Substitutions in a Minibinder for a YtkA-like Domain

A surface that mixes nonpolar side chains, glycine-rich loops and charged groups poses several chemical problems at once. A binder must fit its shape while compensating any polar groups that it removes from water. Such a site occurs on the target considered here, a YtkA-like domain-containing protein from Pseudomonadota.

Target sequence: MMKPCNRVFAALALLALAAPGWTQAVVEDAPMLRLECGGIGLEESERMRAEIDMHALTVFFSTTAGGWVTDVETRVDEPLSGQRVEASCGPIGQADVPAPGRYRISASYAGARQEHWVDLVPQGGARLSLRWQE

Starting minibinder, 81 residues: MYRLRLGGREYEFEDIDEFFQFLWNHFYDLARERGLSREQAIEVASRIAEKHRAEWRPGRDLSEVYREAYRDYEELVRELQ

Modelled complex:
């Protein structure tokens, strides 16, 4: 009968067994939650505004009187993964997120704290304006 | 619909808060060019922008506001140096 021999022995793959030097070193940078703070001076302000759509979120920090503020203790965290990032921001903060999700933005200026939950996607270009009472 | 001519360039602002945001950054940059620290430049920019925003009234000339702000800037820089 014509049963093709399936005795092709795996030993023929011996040459495929390259030396074991680096067989499964899968090392890659994991996407991470990031926060860049700045927006001080015309050049930096213009650059960060031009890059809004390249980031998940851009946050603007001001008073209700319309003044810019700096030294805003800012945190972005993602509860499901436990990732978080903190920095001193203002007048502009920009965040990158590794995945679509619901993120918490916490910001404190002059002892006054605000907390906001936002739905973000990578490079989604979301904007948030935070104001403090003067 | 606000306009300011400065250094041969014309700037336009859709609302007055854009003008005061420009003012903040402008005097920050000037202060840094004078050698003030980042923290000092932030203080200079904030004091100038906040004062003149608080004094703002519709109908004022932005060029006049700028000249007053520049005078305040010179005084603040002198005081800090």
């Amino acid at each position: 009968m014509m049963k093709p021999c399936n005795r092709v022995f795996a030993a023929l793959a011996l040459l495929a067994l390259a030396a074991p030097g680096w067989t499964q070193a899968v090392v890659e940078d994991a996407p991470m939650l990031r926060l860049e703070c700045g927006g001080i001076g015309l050049e930096e302000s213009e650059r960060m505004r031009a890059e809004i759509d390249m980031h998940a979120l851009t946050v603007f920090f001001s008073t209700t009187a319309g003044g810019w503020v700096t030294d805003v203790e800012t945190r972005v965290d993602e509860p499901l993964s436990g990732q978080r990032v903190e920095a001193s921001c203002g007048p502009i903060g920009q965040a990158d997120v590794p995945a679509p999700g619901r993120y918490r933005i916490s910001a404190s200026y002059a002892g006054a704290r605000q907390e906001h939950w936002v739905d973000l996607v990578p490079q989604g270009g979301a904007r948030l304006s935070l104001r403090w009472q003067e | 619909m606000y306009r300011l001519r400065l250094g041969g360039r014309e700037y336009e602002f859709e609302d007055i808060d854009e003008f005061f945001q420009f003012l903040w950054n402008h005097f920050y940059d000037l202060a840094r060019e004078r050698g003030l620290s980042r923290e000092q430049a932030i203080e200079v920019a904030s004091r100038i922008a906040e004062k003149h925003r608080a004094e703002w009234r519709p109908g004022r000339d932005l060029s006049e506001v700028y000249r007053e702000a520049y005078r305040d800037y010179e005084e603040l820089v002198r005081e800090l140096q």

All structures and effects on binding described here were computed, and none was measured. Each variant was made from the template, meaning the best design up to that point, and compared with it. Substitutions are always in the binder, and target residues are identified as such.

1. Together, Q21R, N25P and E50N probably impaired binding. In the first helix, Q21 had packed on target W68 and N25 had hydrogen-bonded to the backbone of target G41; E50, in the second helix, had lain near target E134. The variant could not be placed reliably on the target. Proline may have distorted the helix, but its effect was not isolated. The starting design remained the template.

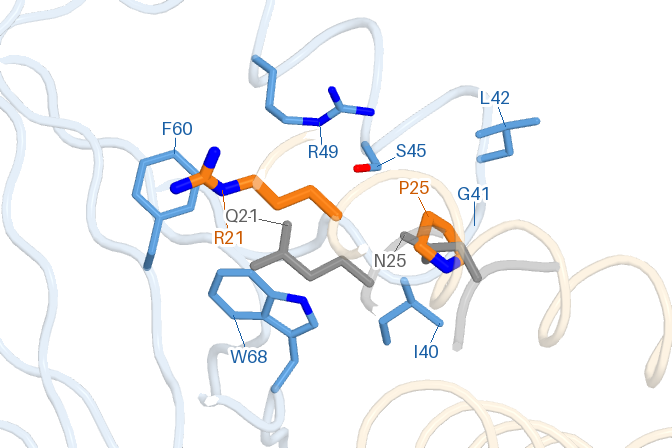
N25P and Q21R near target G41, L42 and W68, with old side chains gray, new ones orange and target residues blue. The close-ups each come from a single predicted structure, whose polar contacts are dashed; the text counts only contacts that most of the models share.

2. Introducing N25D, Y28D and D29S was predicted to lower binding. These first-helix positions had covered target I40, G41 and L42, with N25 and D29 hydrogen-bonding to that stretch of backbone. No dependable bound structure emerged. The loss of an aromatic ring and the relocation of negative charge were both plausible costs.

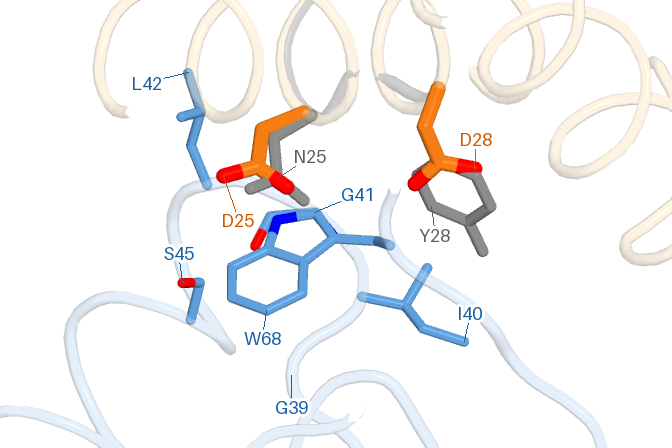
N25D and Y28D near target I40, G41 and L42, with the variant laid onto the template's pose.

3. With D29F alone, the complex was expected to form less readily. D29 had rested against target G41 and hydrogen-bonded to the backbone of target L42. A phenylalanine side chain cannot accept that bond, which suggested a cause, although the variant's placement was uncertain.

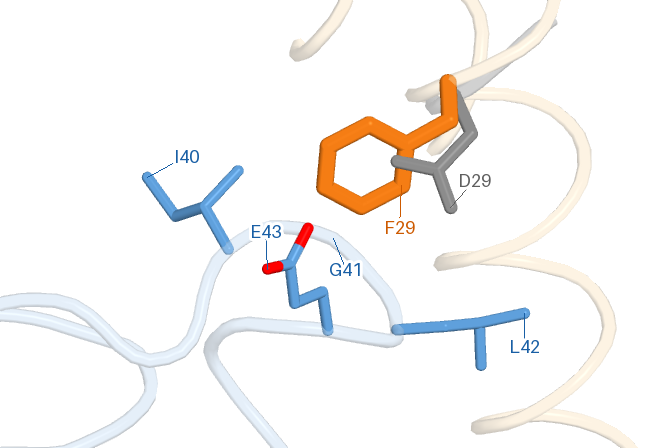
D29F near target G41, L42 and E43, with the variant laid onto the template's pose.

4. The N25S and R53Y variant's predicted engagement with the target intensified greatly. S25 kept the packing on target G41 and L42 but hydrogen-bonded to the backbone of target I40 instead of G41. In the second helix, R53 had only grazed target A65, whereas Y53 packed on target A65 and G66; E50 also gained contact with target G67. A short hydroxyl side chain and a flat ring may each suit exposed loop backbone, though their contributions could not be separated. This variant became the template.

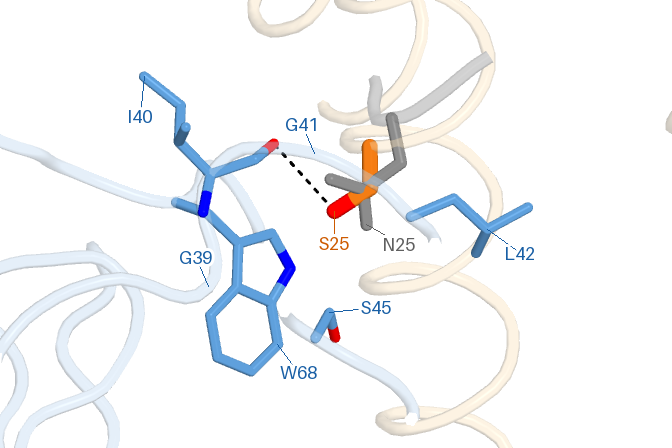
N25S beside target I40, G41 and L42.

5. The binder carrying D17R and E50R underperformed the template in predicted binding. R50 formed a salt bridge with target E134 but gave up packing on target A65 and G67. In the first helix, R17 hydrogen-bonded to the backbone of target T63, yet faced target R131 with a like charge where D17 had formed a salt bridge. The binder shifted, gaining hydrogen bonds to target W68 and losing contacts with target R49 and P91. The losses apparently outweighed the gains.

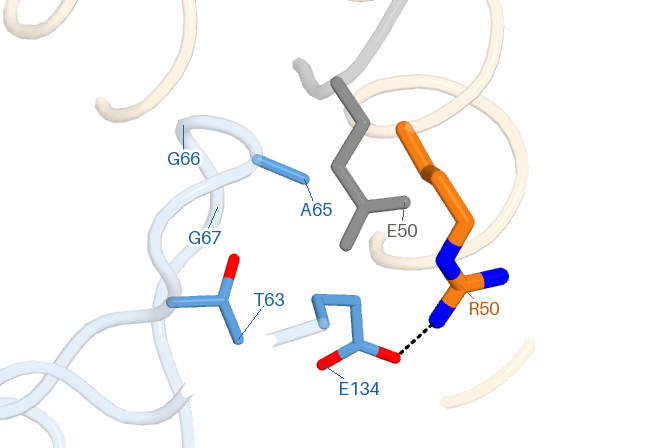
E50R beside target A65, G67 and E134.

6. With Y11R, A31V and E50I in place, predicted binding rose sharply. On the second strand, R11 formed a salt bridge with target E46, which tyrosine had scarcely reached. I50 retained the packing on target A65 and G67 while removing a negative charge near target E134. Position 31 made no lasting target contact before or after. Better charge matching at 11, 50 or both was the likely explanation, and all three substitutions were carried forward.

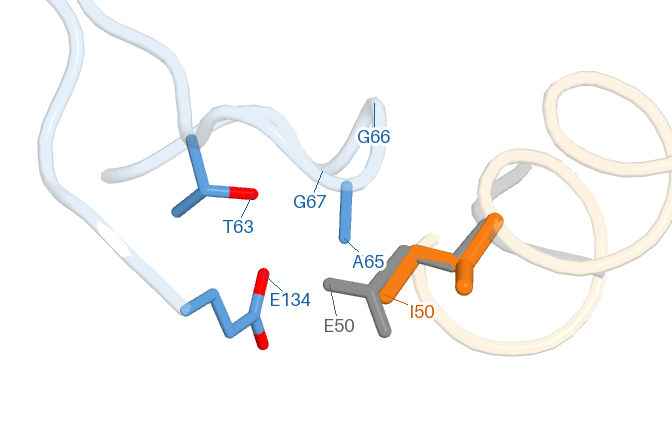
E50I beside target A65, G67 and E134.

7. F22L with W24L probably impaired binding severely. In the first helix, L22 still packed on target L42, but L24 kept only target W68, where tryptophan had also spanned target I40 and P91. Q21 lost its packing, and E14 its salt bridge to target R127. Leucine seemed too small to replace the indole ring, although F22L may have contributed.

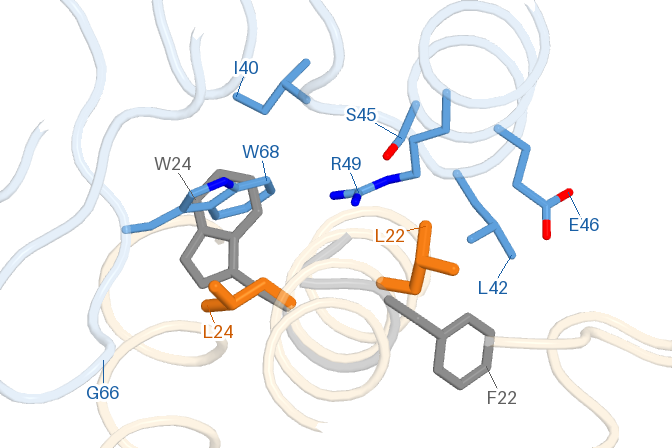
W24L and F22L near target I40, L42 and W68.

8. Introducing H26L was predicted to raise binding. Histidine and leucine alike only brushed target L42 from the first helix. Elsewhere, D17 gained packing on target W68, while binder I42 lost contact with target I40. These contacts did not clearly explain the improvement. The variant became the template.

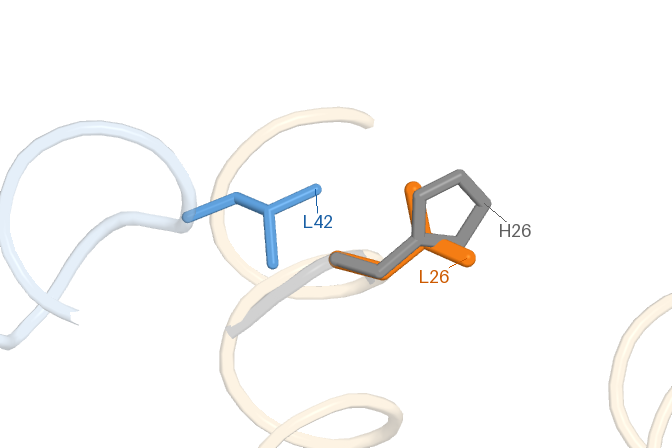
H26L beside target L42.

9. After Y28S, the complex was expected to form less readily. Tyrosine had packed against target I40, which serine hardly reached. The ring probably served to shield this nonpolar side chain from water.

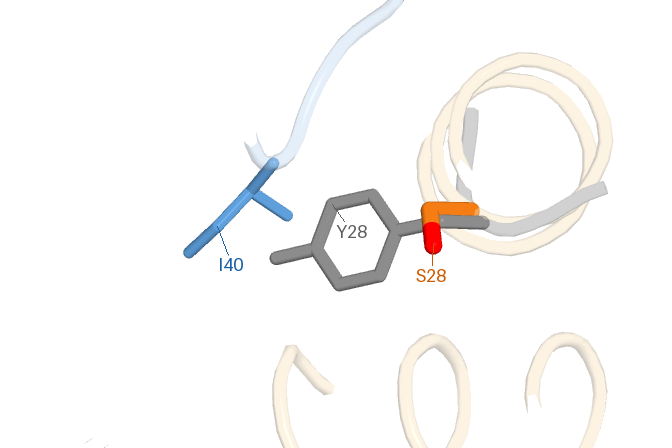
Y28S beside target I40.

10. The F20Y and S25D variant's modelled engagement faded markedly. Position 20, in the first helix, stayed at the fringe of target W68. D25 exchanged serine's hydrogen bond to the backbone of target I40 for bonds to target S45 and the G41 backbone, while D17 and Q21 lost packing on target W68 and I92, respectively. The new bonds may not have repaid the cost of partly burying a carboxylate, though F20Y could not be excluded as a cause.

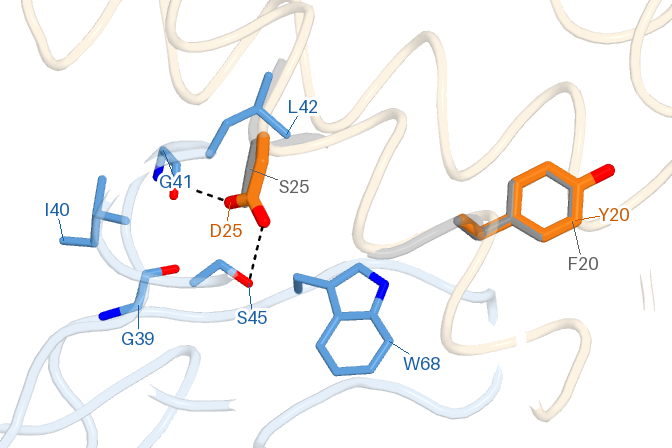
S25D and F20Y near target I40, G41, S45 and W68.

11. The binder carrying E14Q, E18D and R38K fell short of the template in predicted binding. Loop residue 14 lost its salt bridge to target R127, and second-helix residue 38 lost its bridge to target D71. In the first helix, the shorter D18 no longer packed on target R49. Although each substitution was conservative, these contacts appeared to depend on reach as well as charge.

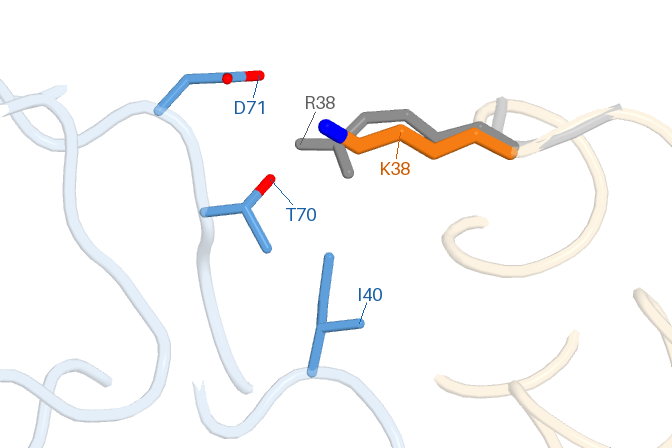
R38K near target I40, T70 and D71.

12. With I50S in place, computed binding fell steeply. Isoleucine had packed on target A65 and G67, whereas serine only skimmed target A65 and E134. Packing by D17, Q21 and W24 also diminished. This single substitution suggested that position 50 needed nonpolar bulk, and that merely lacking a negative charge was insufficient.

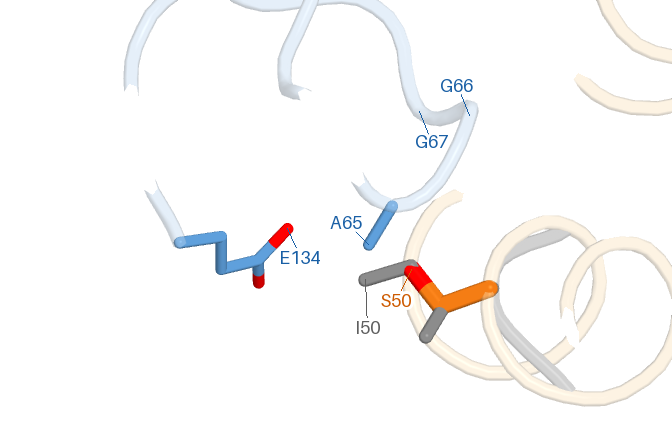
I50S beside target A65, G67 and E134.

13. E14Q, E18A and A49L together probably caused a large loss of binding. Q14 lost the salt bridge to target R127, and A18 retained little contact with target R49. In the second helix, L49 remained as marginal to target G66 as alanine had been, while neighboring I50 lost contact with target G67. Removing acids from beside target arginines was a plausible cause, but was not tested apart from A49L.

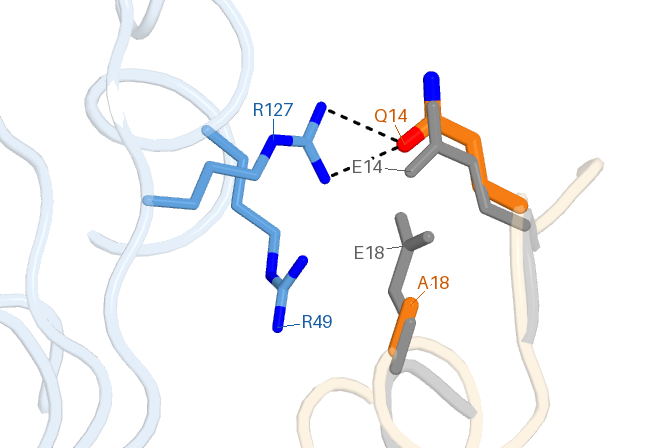
E18A and E14Q near target R49 and R127.

14. Introducing I50R was predicted to lower binding greatly. As in variant 5, arginine formed a salt bridge with target E134 and abandoned target A65 and G67. D17 also lost its packing on target W68. A salt bridge, whose partners must shed favorable contacts with water, seemed a poor exchange for close packing against this loop.

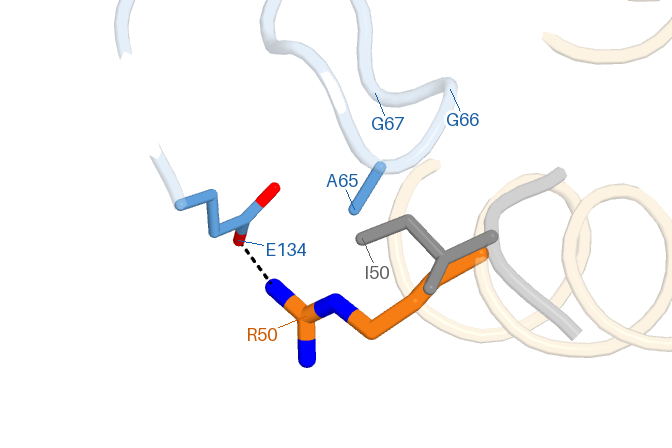
I50R beside target A65, G67 and E134.

15. With Q21W, the complex was expected to form far less readily. Glutamine had hydrogen-bonded to target R49 while packing on target W68 and I92. The variant had no reliable bound arrangement, but tryptophan was presumably too large for this space, and it lacked glutamine's accepting oxygen.

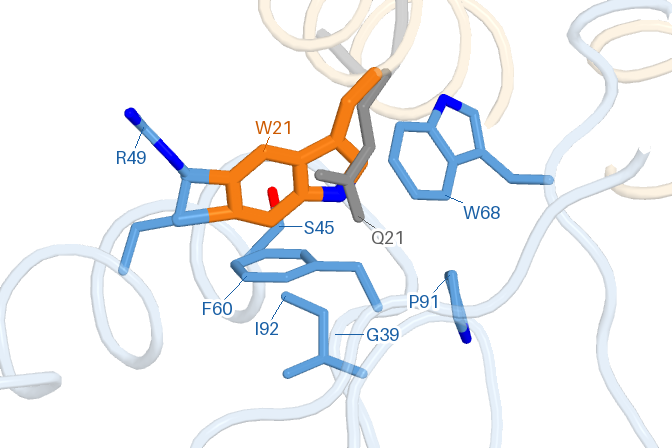
Q21W among target R49, F60, W68 and I92.

16. The R11G, E18A and I50L variant's predicted engagement weakened greatly. The replaced residues had supplied the salt bridge to target E46 and packing on target R49, A65 and G67. Glycine may also have destabilized the binder's strand. Because the new complex could not be modelled with confidence and the changes came together, leucine at 50 could not be judged separately.

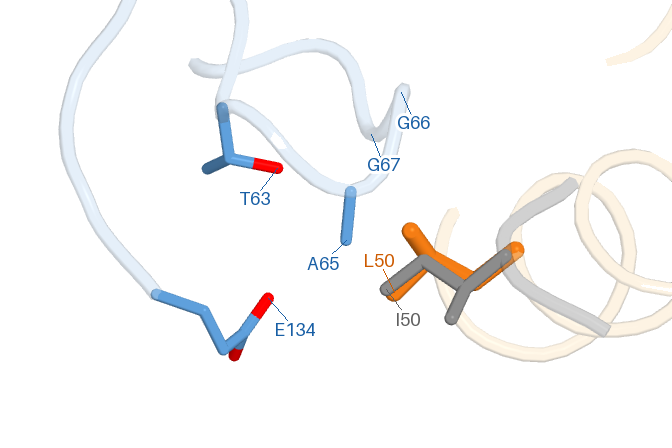
I50L beside target A65, G67 and E134.

17. The binder carrying Y28M, R38E and A49E fell far below the template in predicted binding. Y28 had covered target I40, R38 had paired with target D71, and A49 had lain at the edge of target G66. The variant's position on the target was unresolved. Repulsion between E38 and target D71 was one possible cause, alongside the lost ring and the new charge beside the glycine loop.

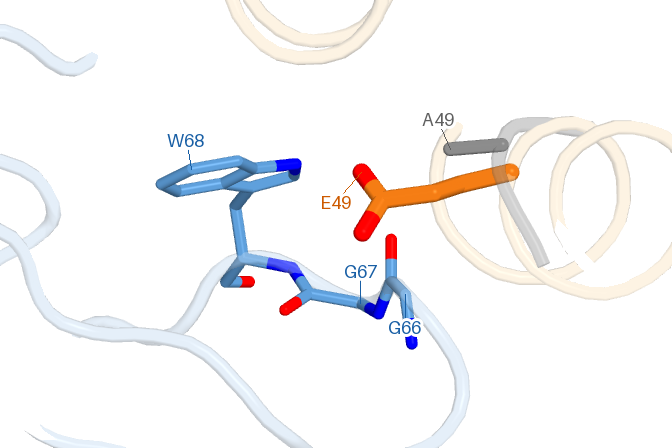
A49E near target G66, G67 and W68, with the variant laid onto the template's pose.

18. With F20Y and Q21R in place, modelled binding dropped sharply. Y20 made only glancing contact with target G67. R21 packed on target G67 and W68, but lost glutamine's contacts with target R49 and I92 and brought positive charge near target R131. Positions 24 to 26 gained contacts, while E14, D17 and E18 each lost an interaction. Arginine seemed ill suited to this basic neighborhood, although F20Y again complicated the reading.

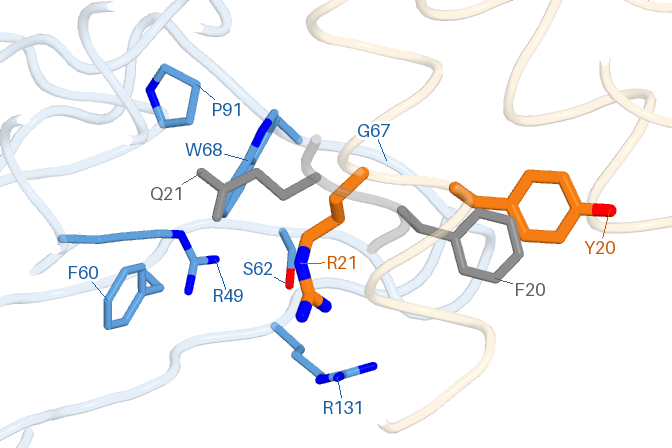
Q21R and F20Y near target R49, G67, W68 and R131.

19. E14K with F20K probably impaired binding severely. Neither lysine held a steady contact with the target, and the salt bridge to target R127 disappeared, along with some packing by D17, E18 and I50. Charge reversal at 14 offered one explanation. Since F20 had hardly met the target, its replacement may also have acted through the binder's own fold.

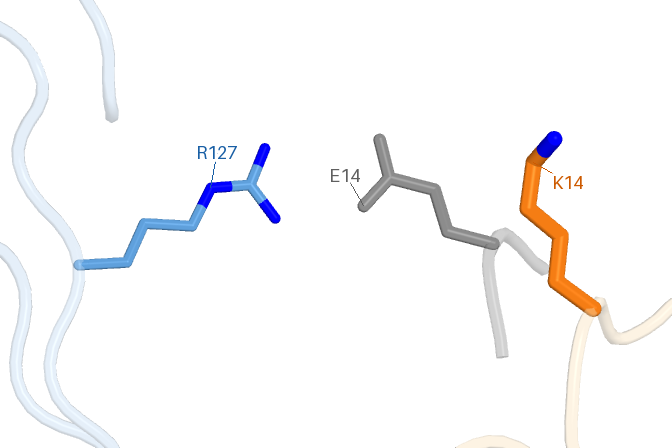
E14K near target R127.

The best design was variant 8, which carried Y11R, N25S, H26L, A31V, E50I and R53Y. It was predicted to bind far better than the starting design, and its interface was modelled with confidence.

Final sequence: MYRLRLGGREREFEDIDEFFQFLWSLFYDLVRERGLSREQAIEVASRIAIKHYAEWRPGRDLSEVYREAYRDYEELVRELQ

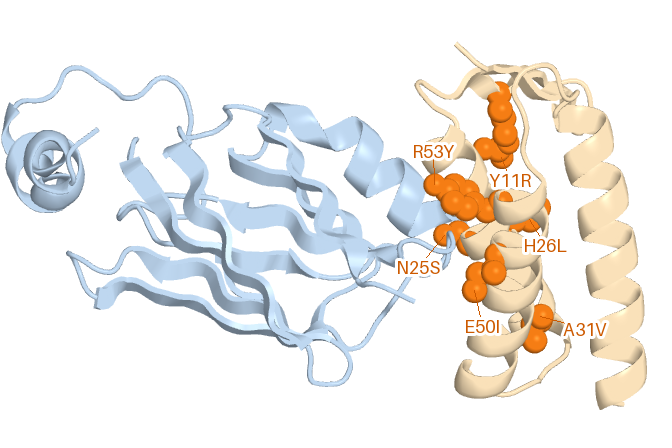
The whole final complex, with the target pale blue, the binder pale orange and side chains that differ from the start as orange spheres.

The predictions favored a first helix fitted closely to the target's I40–L42 segment and W68. Aromatic W24 and Y28 covered nonpolar surface, with F22 resting on target L42. Small, neutral S25 and acidic D29 hydrogen-bonded to target backbone, and Q21 combined packing with a hydrogen bond to target R49. Leucine was preferred to histidine at 26 for unclear reasons. On the second helix, the favored design placed nonpolar I50 and aromatic Y53 against the target's A65–G67 loop.

Around this center, the predictions favored complementary charges: R11 and R38 opposite target E46 and D71, and E14, D17 and E18 opposite target R127, R131 and R49. These positions were changed only in combination, so their individual worth remained uncertain, as did the cost of leucine at 24 or aspartate at 25. The clearest choices to avoid, each predicted to weaken binding on its own, were tryptophan at 21, serine at 28, phenylalanine at 29, and serine or arginine at 50.